A nanobody against a small CPxCG-related zinc finger protein

A loop histidine, next in sequence to a cysteine, marked the site where this nanobody met its target, a small CPxCG-related zinc finger protein. The site also offered nonpolar side chains, exposed backbone and an acidic loop. Every structure and every effect on binding described here was predicted by computation, and none was measured.

Target sequence: MPQIFDFYCSNPDCGFEMPSGWGYYMYAVADDGERVHCPHPGEMRRAREVIGEDASQKEIDRRTGFNTQCFCIHCATQVDLDLDRDEKACPECQSNAVKTIDELVDEQCPVCEDETVVAEDTGAIA

Starting nanobody: EVQLVESGGGLVQAGGSLRLSCAASGFSISGYRMYWYRQAPGKQRVVVASISNKGGALYSNSVKGRFTISRDNAKNTVYLQMNSLKPEDTAVYYCARVTFDGGERIVHWGQGTQVTVSS

Here is the predicted structure of the unmutated complex.
């Protein structure tokens, strides 16, 4: 079961944060090609609702993936990327200045650039 | 109280240059990555350039090599030097600061300065 973290800038005046959790989520590709979020717990149930209740394991494997939650420094926007399938580039501004949550943690905050981004264990598990 | 006031826009011929300034008040820019955006007629605002607190700059591909962003933290001012201007650079240019509140992205905009590049 994944630990739930809060991700935020250690500068109390900055306010930068990324979504709480563990930095990624499962998706399923609908028939129209849309990536549909499959929230934990229950990822596989949601995936079968999207793909088909009787879908083979091979079809499920082909039509599911994981989005990593990223931040584009160039346009200051959260973007989600499947790093196994997508180019690591911002879909909004096409910049390569994209950082994953793992790359942000313990590094200089991309917004205030004064203090660091921290991962704080909330004590909760999903 | 956060205010950003852009200046330096105007009409210029293609191939010409302009220097934009953004005077900030109500906060110190020294703690923030600062941004220039632009909005062409009928288009959405898009990022053009940004500069880190320590002077590291990022540029969109359409302006890389032609535009230079800089900052003077002592004057609380950000600049955009625009060289080799093209008609497609015609837009209102906005200085911006981006912050977050409860995960919500908040952009503090200036009033903008018009840049018009004639062919």
């Amino acid at each position: 079961m994944p630990q739930i973290f809060d991700f935020y800038c250690s500068n109390p005046d900055c306010g930068f944060e990324m979504p709480s959790g563990w930095g990624y989520y499962m998706y399923a590709v609908a028939d129209d090609g849309e990536r549909v979020h499959c929230p934990h717990p229950g990822e596989m149930r949601r995936a079968r609702e999207v793909i088909g209740e009787d879908a083979s394991q091979k079809e499920i494997d082909r039509r599911t993936g994981f989005n990593t939650q990223c931040f584009c420094i160039h346009c200051a926007t959260q973007v989600d990327l499947d790093l196994d399938r997508d180019e690591k580039a911002c879909p909004e501004c096409q910049s390569n200045a994209v950082k994953t949550i793992d790359e942000l943690v313990d590094e200089q905050c991309p917004v205030c650039e004064d203090e660091t981004v921290v991962a704080e264990d909330t004590g909760a598990i999903a | 109280e956060v205010q950003l006031v852009e200046s330096g826009g105007g009409l210029v011929q293609a191939g010409g240059s302009l220097r934009l300034s953004c005077a900030a008040s109500g906060f110190s820019i020294s703690g923030y990555r600062m941004y220039w955006y632009r909005q062409a007629p009928g288009k959405q605002r898009v990022v053009v350039a940004s500069i880190s607190n320590k002077g590291g700059a990022l540029y969109s591909n359409s302006v890389k090599g032609r535009f230079t962003i800089s900052r003077d933290n002592a004057k609380n001012t950000v600049y955009l030097q625009m060289n080799s201007l093209k008609p497609e650079d015609t837009a209102v240019y906005y200085c911006a600061r981006v912050t977050f509140d409860g995960g919500e992205r908040i952009v503090h905009w200036g009033q903008g300065t018009q840049v018009t590049v004639s062919s």

Numbering runs sequentially along each chain and follows no antibody scheme. In the starting model, binder V47, L58 and S60 gathered around that histidine, target H74. The binder's CDR3 reached target F16, E17, F71 and A76, while CDR1 and CDR2 met target E113. Each variant was compared with the parent sequence, meaning the best design up to that point.

1. The change R105→F replaced a CDR3 arginine that hydrogen-bonded to the backbone of target C75 and A76. With this change, predicted binding weakened. The variant could not be placed reliably on the target. A phenyl ring cannot donate hydrogen bonds, so it probably left that backbone without a partner.

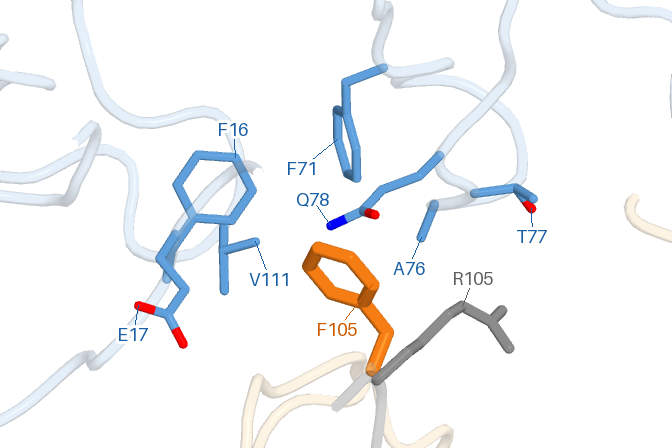
R105→F near target F16, F71, A76 and T77, with the old side chain in gray, the new one in orange and target residues in blue. Each close-up shows one of several predicted models, with close polar atoms joined by dashes; only those that persist from model to model count as bonds in the text.

2. In CDR1, G31→L added a side chain where glycine had only grazed target V111 and C112. With leucine in place, the target was predicted to be engaged less well than by the parent sequence. No dependable binding geometry emerged. Leucine may have lacked room, or the loop may have needed glycine's flexibility.

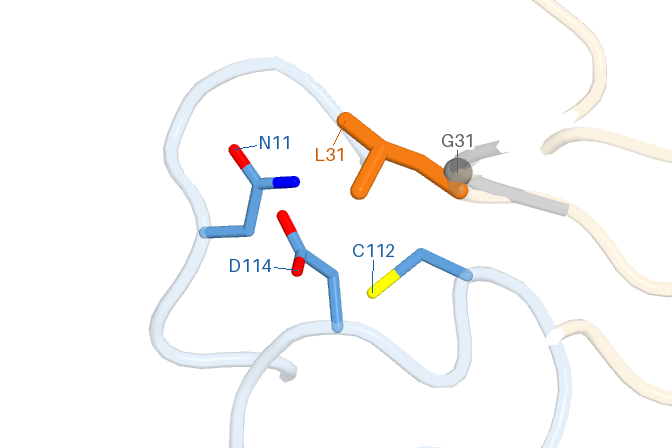
G31→L, overlaid on the parent's pose, near target N11, C112 and D114.

3. This variant combined R33→T, A57→G and V98→I. In CDR1, R33 lay against target I73, shared a backbone hydrogen bond with V111 and formed a salt bridge with E113. A57 in CDR2 had no lasting contact, and V98 in CDR3 rested on target A76. Relative to the parent sequence, the changes made the computed interaction weaker. The complex was poorly defined, and no single change could be blamed.

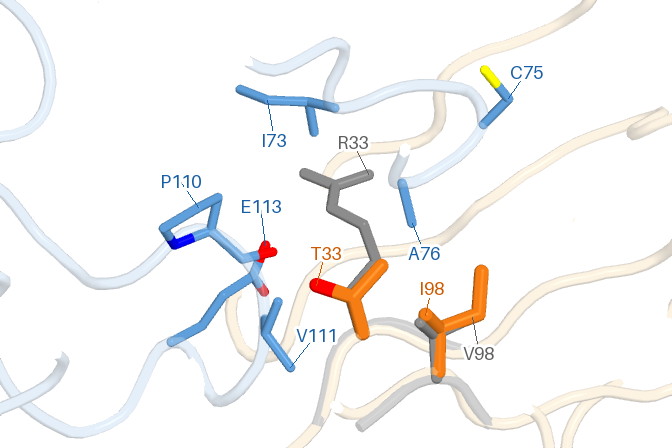
R33→T and V98→I, overlaid on the parent's pose, near target I73, A76, V111 and E113.

4. V98→I was made alone, enlarging the side chain on target A76. The predicted complex was much tighter than with the parent sequence, and the change was carried forward. Isoleucine still rested on A76, now joined by binder F100. Binder S50 gained a hydrogen bond to target H74, and binder G103 traded its bond to target E17 for a backbone bond with G15. The extra carbon probably improved the fit over the small alanine and helped seat CDR3. The previous variant's loss thus seemed to involve R33→T, A57→G or both.

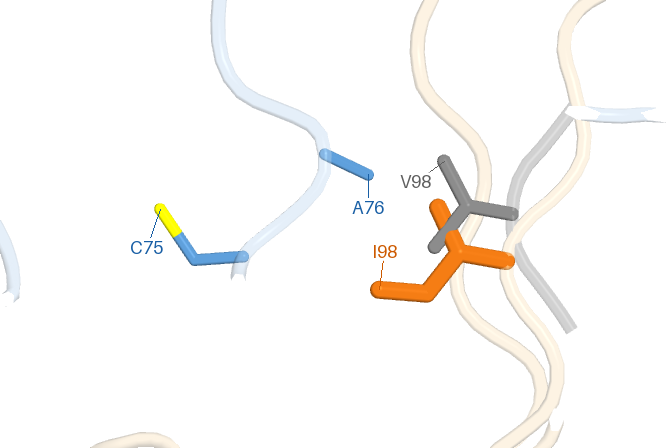
V98→I beside target C75 and A76.

5. G102→H replaced a CDR3 glycine that brushed target G15 and E17. With histidine there, predicted binding improved, and this variant became the parent sequence. Histidine touched the same residues just as lightly, so the contacts did not explain the gain.

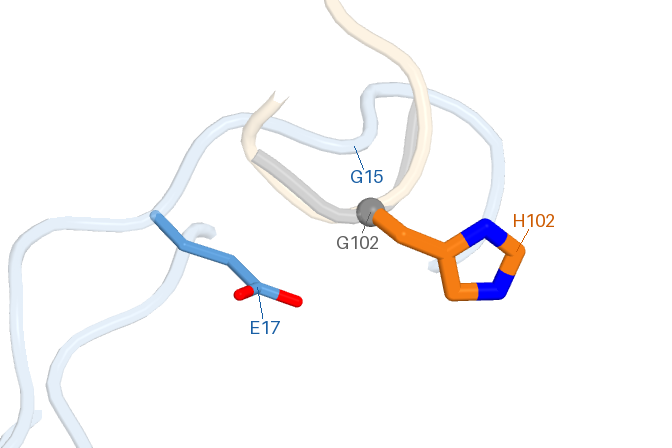
G102→H beside target G15 and E17.

6. In CDR2, S52→R lengthened a residue in marginal contact with target E113. With arginine in place, modelled engagement was far worse than for the parent sequence. Arginine lay against E113 and hydrogen-bonded to target Q108, but the nanobody shifted. Binder S50, N53 and K54 lost their respective hydrogen bonds to target H74 and the backbones of C112 and E113. The added bulk probably cost more than a complementary charge could repay.

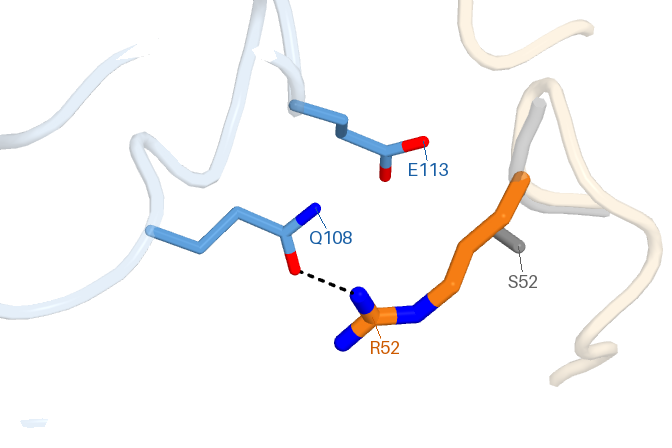
S52→R beside target Q108 and E113.

7. R33→M, Y35→L and H102→Y came together. Binder R33 formed the salt bridge to target E113, Y35 in CDR1 skimmed target I73 through A76, and H102 lightly met target G15 and E17. Relative to the parent sequence, the changes made the predicted interaction far weaker. Without a credible model of the complex, their separate effects remained unknown.

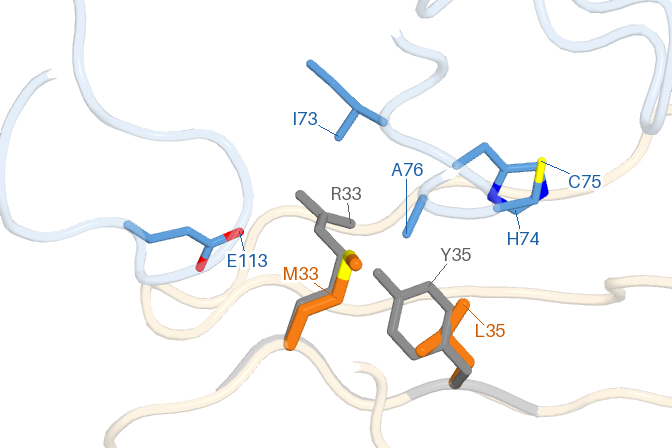
R33→M and Y35→L, overlaid on the parent's pose, near target I73, H74, A76 and E113.

8. G103→D replaced the CDR3 glycine whose backbone paired with that of target G15. The resulting complex was expected to be much looser than with the parent sequence. Aspartate lost that bond and only grazed target E17. Although binder R33 gained packing against target E113, binder S50, N53 and F100 lost contacts with target H74, E113 and G15, respectively. A side chain probably disturbed the loop's shape, and repulsion from E17 may have added to the cost.

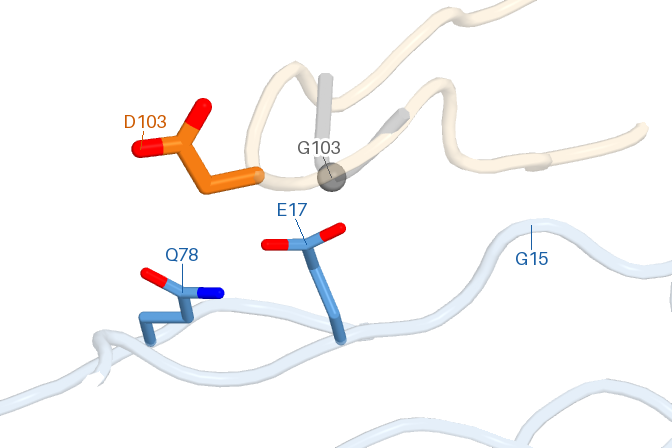
G103→D near target G15, E17 and Q78.

9. This variant carried R33→P, N53→K and R105→K. Binder R33 paired with target E113, N53 in CDR2 contacted E113 and the backbone of C112, and R105 bonded to the backbone of target C75 and A76. With these changes, predicted binding improved, and all three entered the parent sequence. Proline gave up the salt bridge and scarcely reached target V111. K53 kept a backbone hydrogen bond to E113 and formed a salt bridge with target D114, while K105 preserved arginine's bonds and added one to target T77. Binder Y35 and S50 gained packing on target A76 and H74, respectively, and binder S52 bonded to E113. Both lysines looked well matched to their partners, but no change could be credited alone.

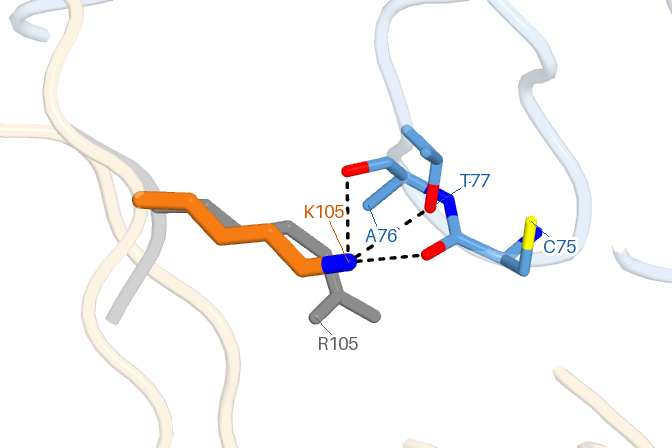
R105→K beside target C75, A76 and T77.

10. In CDR2, S50→N altered a serine that lay against target H74 and hydrogen-bonded to it. With asparagine in place, the target was predicted to be engaged about as well as by the parent sequence, which was retained. Asparagine made the same contacts, although binder S60 lost a hydrogen bond to H74. Either small polar side chain apparently suited the histidine.

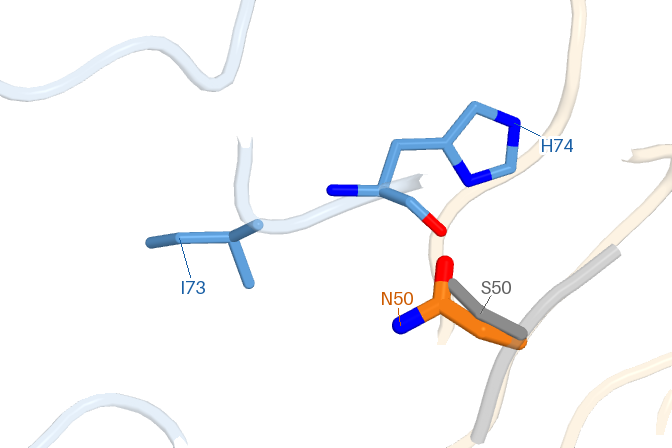
S50→N beside target I73 and H74.

11. K53→Y, F100→E and G103→N were combined. Binder K53 held target E113 and D114, F100 in CDR3 nestled among target G15, F16, F71, A76 and V111, and G103 paired with the G15 backbone. Relative to the parent sequence, the changes made the computed interaction far weaker. No trustworthy placement was found. A charge in the nonpolar patch was a plausible cause, but so was removing the lysine or the glycine.

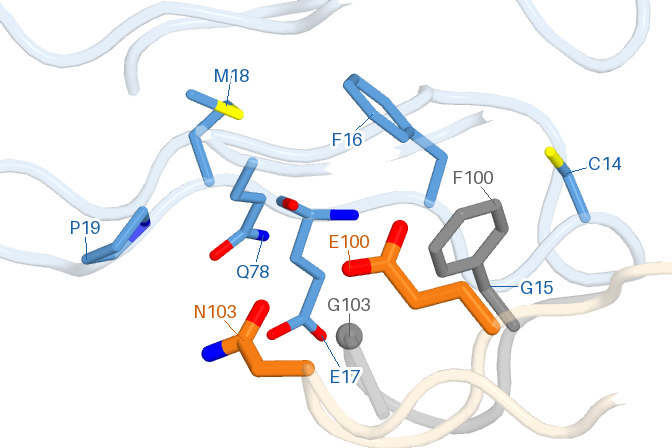
F100→E and G103→N, overlaid on the parent's pose, near target G15, F16, E17 and Q78.

12. K105→L replaced the lysine bonded to target T77 and the backbone of C75 and A76. The predicted complex was much looser than with the parent sequence, and its geometry was uncertain. Like phenylalanine earlier, leucine had no side-chain donor, which suggested that this position needed the hydrogen bonding, and perhaps the charge, shared by lysine and arginine.

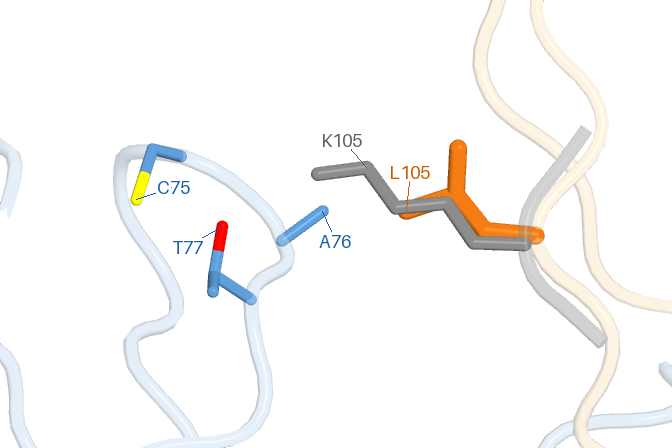
K105→L beside target C75, A76 and T77.

13. This variant joined Y32→N, K54→S and G103→R. Y32 in CDR1 had no stable contact, K54 in CDR2 lay along target E113 and hydrogen-bonded with it, and G103 paired with target G15. With these changes, predicted binding weakened. N32 still lacked a steady partner, and S54 bonded to E113. R103 lost the G15 bond and hardly met target E17. Binder H102 took over that bond and engaged E17, while F100 lost contact with G15. The CDR3 rearrangement may have been responsible, though the changes were not separated here.

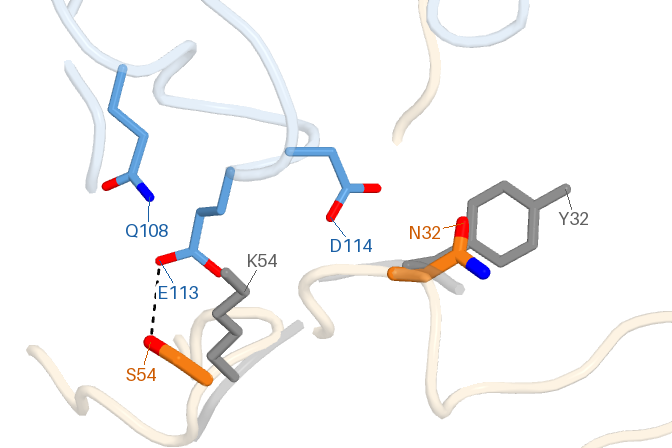
K54→S and Y32→N with target Q108, E113 and D114.

14. G103→K alone replaced the glycine paired with target G15. The complex was expected to be looser than with the parent sequence. Lysine lay against target E17, as did binder H102, which again took over the G15 bond while F100 lost its G15 contact. Since both charges fared worse at position 103, glycine's backbone freedom was probably what mattered.

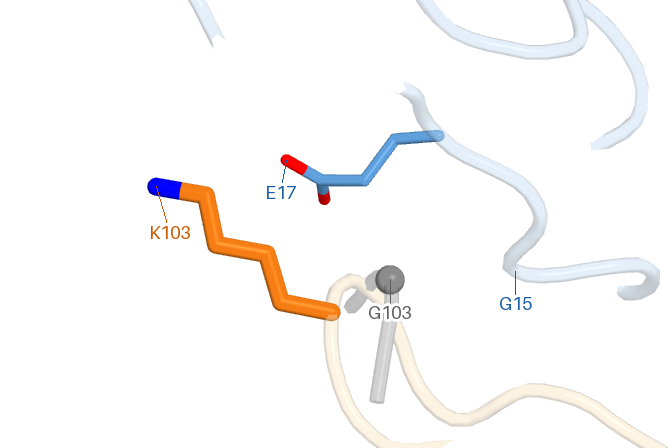
G103→K beside target G15 and E17.

15. F100→T removed the ring seated among target G15, F16, F71, A76 and V111. With threonine there, predicted binding weakened greatly, and the nanobody had no well-defined position. A small polar side chain probably could not cover this broad, mostly nonpolar patch.

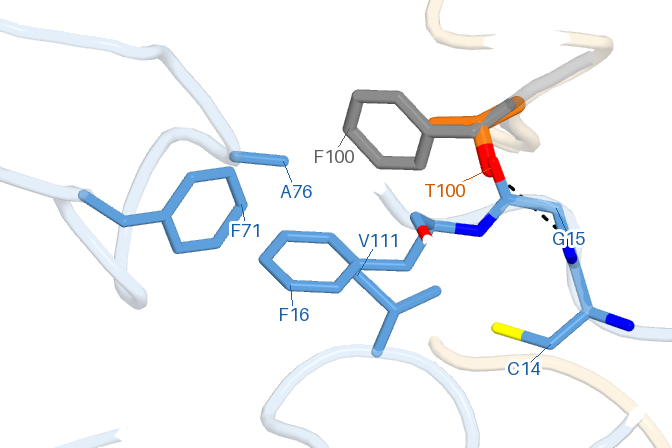
F100→T among target G15, F16, F71, A76 and V111.

The best design overall was variant 9, which carried R33→P, N53→K, V98→I, G102→H and R105→K. It was predicted to bind far better than the starting nanobody, and its interface was modelled with confidence.

Final sequence: EVQLVESGGGLVQAGGSLRLSCAASGFSISGYPMYWYRQAPGKQRVVVASISKKGGALYSNSVKGRFTISRDNAKNTVYLQMNSLKPEDTAVYYCARITFDHGEKIVHWGQGTQVTVSS

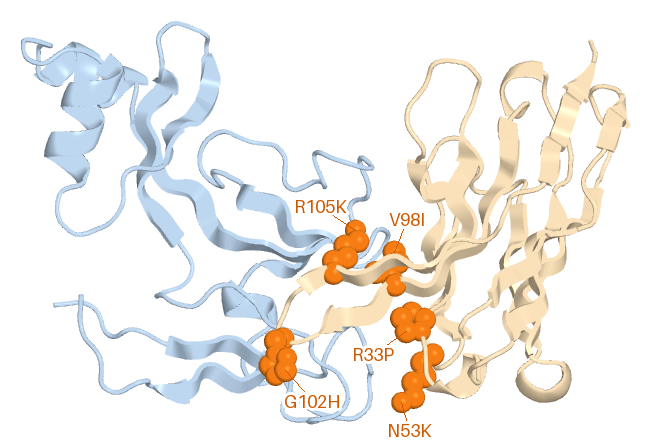
The whole final complex, with the target in pale blue, the binder in pale orange and side chains that differ from the start as orange spheres.

In the binder's CDR3, the predictions favored isoleucine at 98 over target A76, phenylalanine at 100 against target F16, F71 and V111, and glycine at 103 for backbone pairing with target G15. Position 105 called for a basic hydrogen-bond donor facing the backbone of target C75 and A76. Histidine at 102 was preferred to glycine for reasons that remained unclear.

Around target H74, the favored design used a small polar residue at binder position 50, supported by V47, L58 and S60, which were never varied. Binder S52, K53 and K54 met the acidic loop at target E113 and D114, and in that setting the salt bridge from position 33 was dispensable. The predictions argued against leucine at 31, arginine at 52, a small polar residue at 100, charged replacements for glycine at 103 and nonpolar side chains at 105.